Scientist: A lone tryptophan stands out at this site, among helices bearing both greasy and acidic side chains. The target is a DUF2017 family protein from Verrucomicrobiaceae, and the design is a 92-residue minibinder.

Target: MRLTLLKEQELWQLSDMEEVHVELLRQAADDASMTDCPEGRQRLFPSPVPQDQRLREGEFLEDWNEYVTGELDTQFAEDVGTLLADLDGVEIHHTADEEPIDPRYLVKVPLDHAGAWFSSLNQARLMLDLKYALHPDGEHLQLQLDAGLDEGETLHERLAAYMRYEFFALIQEWLVRQVMAADQE

Starting binder: MDKEFVDDLKKLFEKLEKFAEEGDPEEILKEIEKFIEKHEDEAGDKDKRALDIIKLFFKAMKKNPDNFWPLFKQLALFIKVFLDFYEDILNN

In silico complex, binder last:
């Protein structure tokens, strides 16, 4: 898989993807689902005020929660919808004759969708961490493995979730460094 | 990211690809363990994150012989994805 900025075309792209990469990206929409985790909703809509200022900003925080939370909910749903719509535009391209015949995939994304992709992947990572206790850096999984407590399919599911969490983080890092930072300059 | 870490990770991935269908689980685990032991004390922030995931898979594969091959496939996929990003970062 390769990430490329096509600045003159106002695009960025994911190219040379295998089917597994496309499947991981589509899974981000399911991972971002808030319907299964009320705590995830609270984490996705954090207080706009630093914790040390919350006592002084109580009335502002109540107005924020009532008015802004509804708009943030809509925005997050739109961001996931944008990612899915972009993935529906996936193209098949074939490599040169010297490689396996298996198809490779290409997704071209407008530069102004970079924020929606970043937000959707951030939602997915937050929900994965809440559901599987992945922070800090798999420490919870490590402790369970050392204790012999979390074996079989549950362990496999949690390790697969940690892999998705890291895959999404790598894409977000590239987006910040190559696409979103370039827009700010 | 440390170039030696990435070069060794590439070598590990190439070995894992060769093992994928006919490898001995004990040989696979020894190769993963060698990689972990070499880099355990010197990994930077990003290299440490990748190393910690590799360690988790290693322990899971050792403790779950009935799930060895599904876990092995997941580890190989993670290493491939990580290498794809590292090479892209180096070239840009």
């Amino acid at each position: 898989m390769r990430l490329t900025l096509l600045k003159e075309q106002e695009l960025w792209q994911l190219s040379d993807m295998e089917e597994v990469h496309v499947e991981l990206l589509r899974q981000a929409a399911d991972d971002a689902s808030m319907t299964d985790c009320p705590e995830g909703r609270q984490r996705l809509f954090p207080s706009p005020v630093p914790q040390d200022q919350r006592l002084r900003e109580g009335e502002f925080l109540e107005d924020w929660n009532e008015y802004v939370t509804g708009e943030l909910d809509t925005q997050f749903a739109e961001d996931v919808g944008t990612l899915l719509a972009d993935l529906d535009g996936v193209e098949i391209h074939h490599t040169a004759d010297e490689e396996p015949i298996d198809p490779r995939y290409l997704v071209k994304v407008p530069l102004d969708h970079a924020g929606a992709w970043f937000s959707s992947l951030n939602q997915a990572r937050l929900m994965l961490d809440l559901k599987y206790a992945l922070h800090p850096d798999g420490e919870h999984l490590q402790l369970q493995l050392d204790a012999g407590l979390d074996e079989g399919e549950t362990l496999h599911e949690r390790l697969a979730a940690y892999m998705r969490y890291e895959f999404f983080a790598l894409i977000q890092e590239w987006l910040v460094r190559q696409v979103m930072a370039a827009d700010q300059e | 990211m440390d170039k030696e870490f990435v070069d060794d990770l590439k070598k590990l991935f190439e070995k894992l690809e060769k093992f994928a269908e006919e490898g001995d689980p004990e040989e696979i685990l020894k190769e993963i363990e060698k990689f972990i032991e070499k880099h355990e004390d010197e990994a930077g922030d990003k290299d440490k994150r990748a190393l910690d995931i590799i360690k988790l898979f290693f322990k899971a594969m050792k403790k779950n012989p009935d799930n060895f091959w599904p876990l092995f496939k997941q580890l190989a996929l993670f290493i491939k994805v990580f290498l794809d990003f590292y090479e892209d970062i180096l070239n840009n």

Colleague: No binder here has been made or tested, so structures and outcomes alike are predictions. Each mutant is compared with the baseline, the best design so far.

Scientist: What do the binder swaps K46I, D52K and V81A do together?

Colleague: Computed binding goes down. On binder helix 3, K46 pairs with target E173 and D52 grazes D137, while V81 on helix 4 rests against F167. The mutant has no reliable placement, so its contacts can't apportion blame.

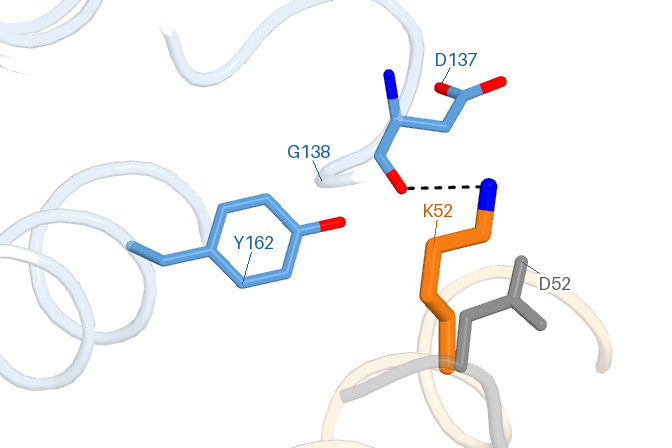
D52K near target D137, G138 and Y162, with the old side chain gray, the new one orange and target residues blue. Dashes in these pictures mark polar contacts in a single prediction; some don't hold up in repeat predictions, and the text doesn't count them.

Scientist: And F78L, on helix 4?

Colleague: It is computed to be unfavorable. The ring lies against target M163, and the smaller leucine may cover it less well, but this mutant's position is uncertain too.

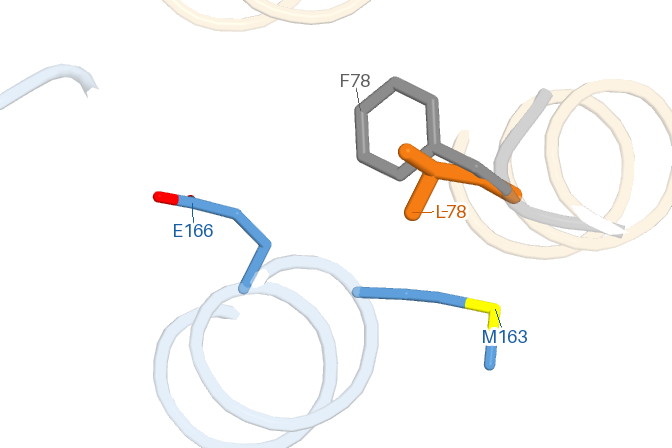
F78L beside target M163 and E166.

Scientist: What about K63L, on helix 3?

Colleague: Computed binding drops. The lysine hydrogen-bonds to the backbone of target L145, which leucine's side chain cannot do. Without a dependable model, the cause stays open.

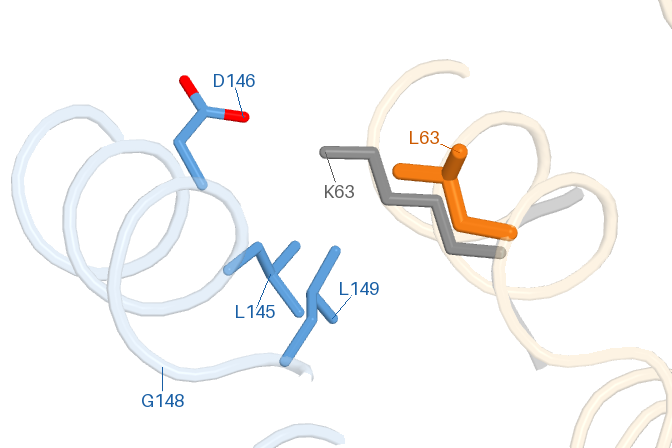
K63L near target L145, D146 and G148.

Scientist: Suppose K63R comes with L77A, on helix 4?

Colleague: Computed binding goes down sharply. Arginine keeps the charge, while alanine trims a leucine touching target V20 and M163. The complex is again unresolved, and neither swap can be singled out.

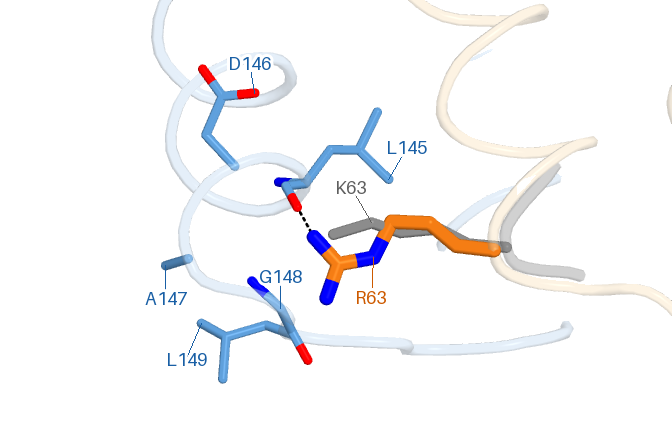
K63R near target L145, D146 and A147.

Scientist: How do F57Y, Q74Y and F85Y fare?

Colleague: They are computed to be strongly favorable, and all enter the baseline. On helix 3, Y57 keeps the contact with target L159, hydrogen-bonds to its backbone and reaches M163. On helix 4, Y74 lies against A160 and M163, which glutamine only skims. F85 sits among target M1, L3, F167, L170 and I171, whereas Y85 lies along L170, E173 and that tryptophan, W174, and hydrogen-bonds to E173.

Tyrosine's ring and hydroxyl plausibly suit a surface mixing greasy and polar groups, though the credit belongs to the set.

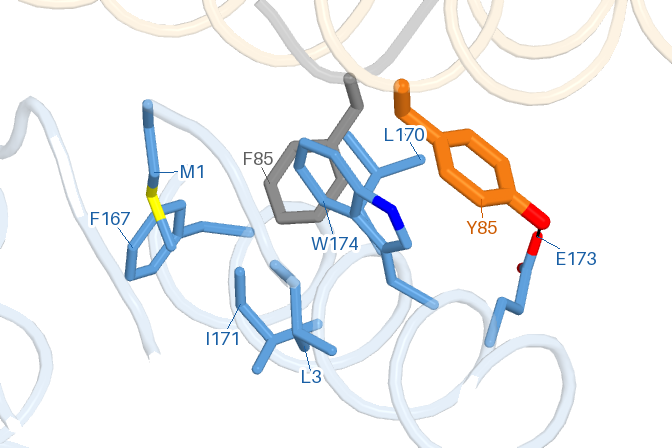
F85Y amid target M1, L3, F167, L170, E173 and W174.

Scientist: What happens with I53V, on helix 3?

Colleague: Computed binding goes up, and the swap is kept. Valine retains isoleucine's contacts with target Y162 and E166 and adds M163, while binder K48 gains a salt bridge to D137. A shorter side chain may let the helix settle closer.

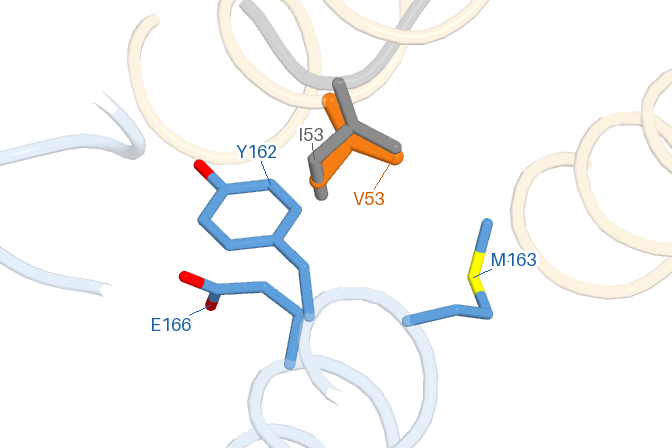
I53V beside target Y162, M163 and E166.

Scientist: And D52S, A60P and Y85F together?

Colleague: That combination is computed to be strongly unfavorable. S52 removes a like charge near target D137 and touches it and Y162. P60 trades alanine's contacts with L145 and L159 for L155, and proline may distort helix 3. F85 loses the E173 hydrogen bond and turns back toward M1 and L3. The proline and the missing hydroxyl are both suspects.

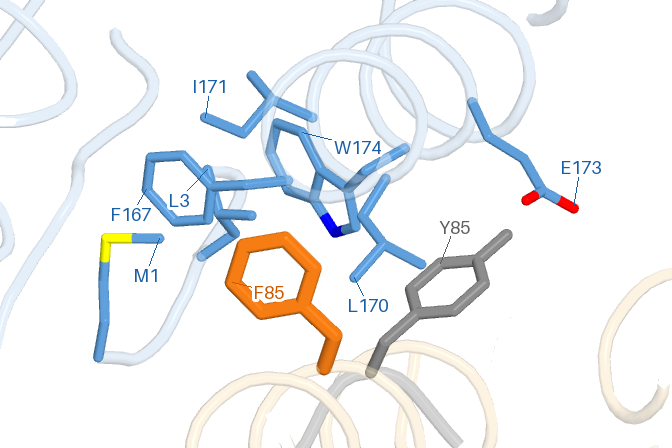
Y85F amid target M1, L3, L170, E173 and W174.

Scientist: What of L77A with K80E, both on helix 4?

Colleague: Computed binding holds level, so the baseline stands. A77 still touches target V20, and its backbone hydrogen-bonds to H21, which the leucine leans on. K80 has no lasting partner, while E80 pairs with R104 but sits near acidic E18, effects that may cancel.

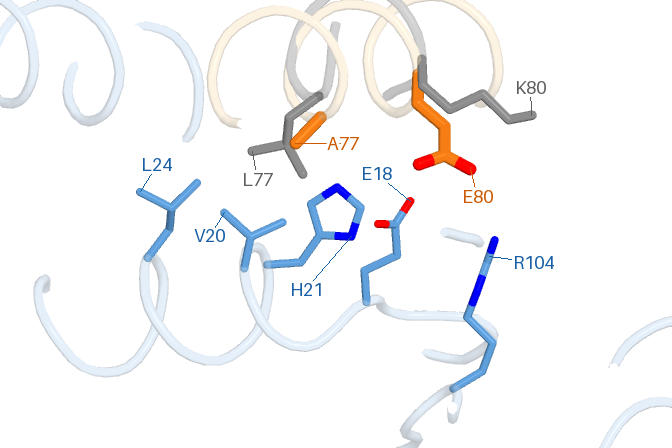
L77A and K80E near target E18, V20, H21 and R104.

Scientist: How does K63L do on this baseline?

Colleague: This time it is computed to be neutral and isn't adopted. Leucine loses the backbone hydrogen bond but still touches target L145. Its earlier cost apparently depends on the rest of the interface.

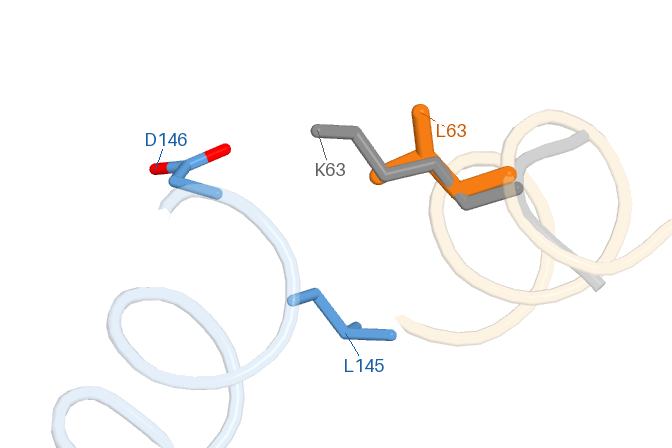
K63L beside target L145 and D146.

Scientist: And N67K with L77A?

Colleague: Computed binding rises, and both join the baseline. N67, on helix 4, has no stable contact, but K67 forms a salt bridge with target D150 and lies against G152 and H156. Binder F68 also gains L155, H156 and L159. A77 keeps V20 and gives up H21. The new charge pair is an appealing explanation, but K67 is never tried alone.

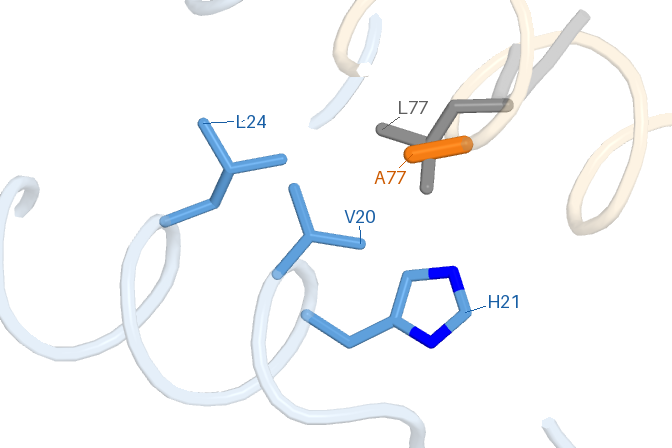
L77A near target V20, H21 and L24.

Scientist: What does R49Y do on helix 3?

Colleague: The swap is computed to be unfavorable. Arginine pairs with target E166, despite lying near positive R125. Tyrosine touches and hydrogen-bonds to E166, but the salt bridge goes, and binder V53 loses Y162 and E166. The charge pair seems worth the nearby repulsion.

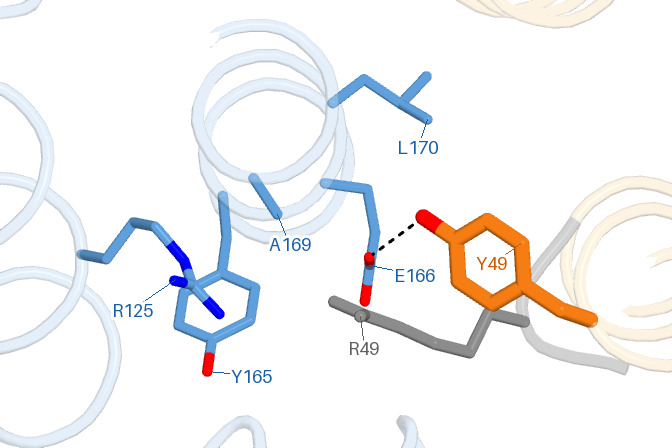
R49Y near target R125 and E166.

Scientist: What about F78L in this setting?

Colleague: Computed binding is about unchanged, and phenylalanine stays. The ring meets target E166, F167 and L170, while leucine meets M163, E166 and F167. Either hydrophobic side chain seems adequate here, unlike in the starting design.

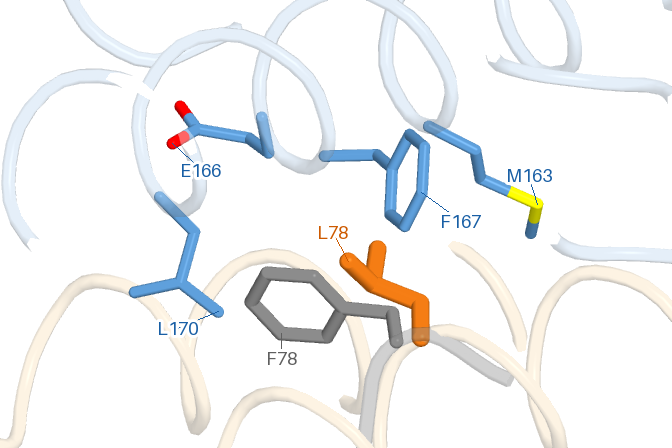
F78L among target M163, E166, F167 and L170.

Scientist: And K59L, on helix 3?

Colleague: It is computed to be neutral, so it isn't kept. Leucine preserves the contact with target Q142 and exchanges the D146 salt bridge for contact with L145, perhaps an even trade.

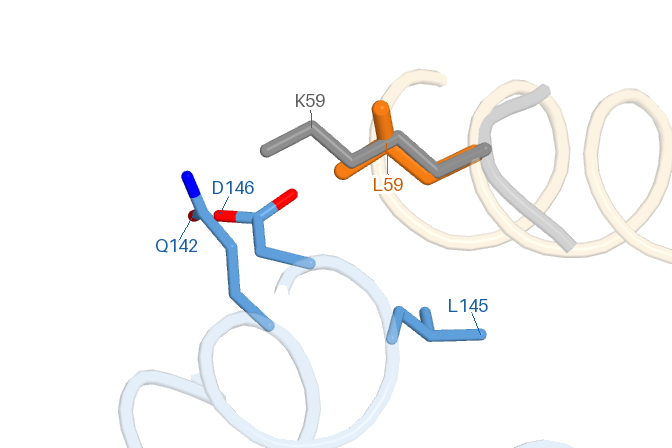
K59L beside target Q142, L145 and D146.

Scientist: How about E4K with V81A?

Colleague: Computed binding hardly moves, and the baseline stays. Position 4, on helix 1, has no regular target contact either way. V81 touches target M1, H21, F167, L170 and W174, while alanine keeps only F167. The contacts don't explain why that loss is tolerated.

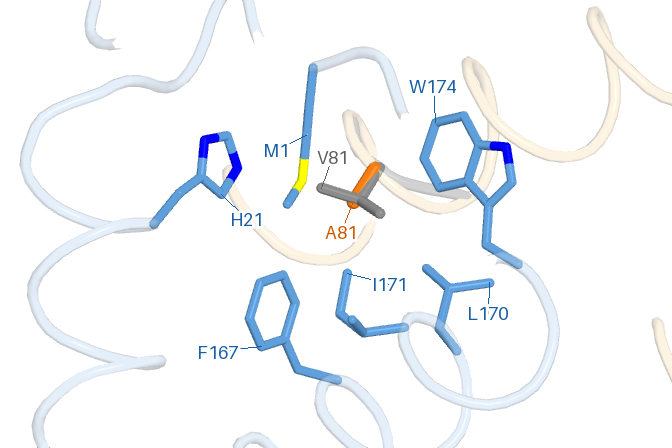
V81A among target M1, H21, F167, L170 and W174.

Scientist: What do D52K and I89V give?

Colleague: No real change in computed binding, and neither is kept. K52 relieves the like charge by target D137, hydrogen-bonds to its backbone and to Q142, and touches Y162. On helix 4, V89 keeps isoleucine's contact with R177 and adds a backbone hydrogen bond. Losses at binder K63 and K67 may offset these gains.

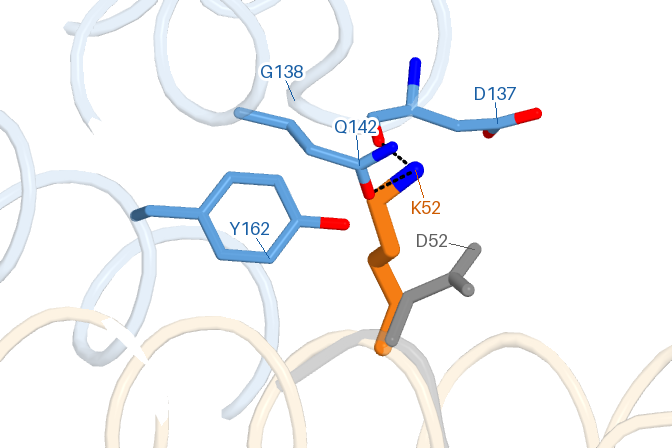
D52K near target D137, Q142 and Y162.

Scientist: And I89Y alone?

Colleague: Computed binding stays level, so isoleucine remains. Tyrosine also rests on target R177, while binder Y85 loses that contact. Extra bulk appears to add nothing here.

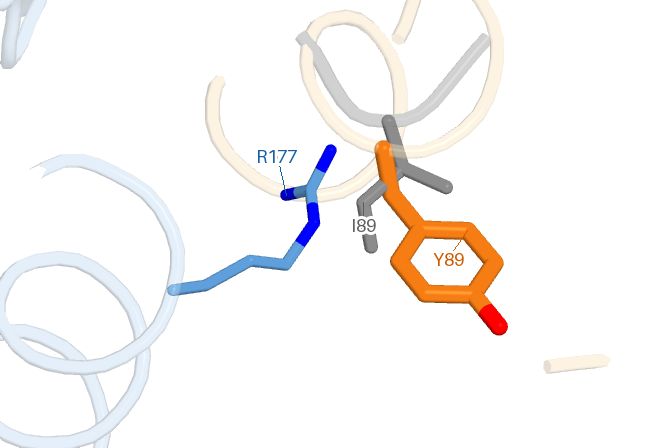
I89Y beside target R177.

Scientist: What about I28K, L51V and F82M?

Colleague: Together they are computed to be unfavorable and are dropped. Positions 28, on helix 2, and 51, on helix 3, stay off the interface. On helix 4, M82 touches target L170 as phenylalanine does. These contacts explain little, though replacing hydrophobic residues might loosen the binder's own core.

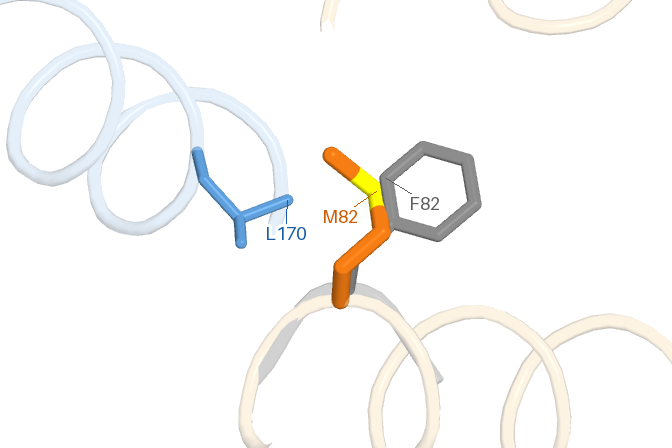
F82M beside target L170.

Scientist: Which design comes out best overall?

Colleague: The one carrying I53V, F57Y, N67K, Q74Y, L77A and F85Y. Its computed binding is far above the start's, and its interface is confidently modelled.

Final binder: MDKEFVDDLKKLFEKLEKFAEEGDPEEILKEIEKFIEKHEDEAGDKDKRALDVIKLYFKAMKKNPDKFWPLFKYLAAFIKVFLDYYEDILNN

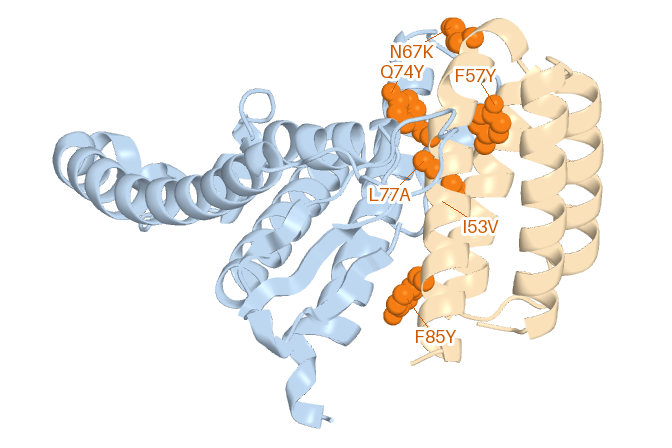
The final complex, with the target pale blue, the binder pale orange and side chains that differ from the start as orange spheres.

Scientist: So what does this target want from a binder?

Colleague: The predictions favor hydrophobic contact along binder helices 3 and 4: a compact V53 against target Y162, L56 by L141, F68 and L71 by L159, and a sizable greasy residue at 78 by F167. They favor tyrosines at 57, 74 and 85 as a set, ending up against M163, V20 and E23, and E173 and W174 respectively. Positive side chains suit the acidic rim, with R49 at E166 and probably K67 at D150.

Binder positions 59, 63, 77, 81 and 89 tolerate the tested alternatives once the interface is established. Avoid trading R49 for tyrosine, and be wary of proline in helix 3, removing the Y85 hydroxyl or disturbing the likely core, though those last warnings rest on combined swaps.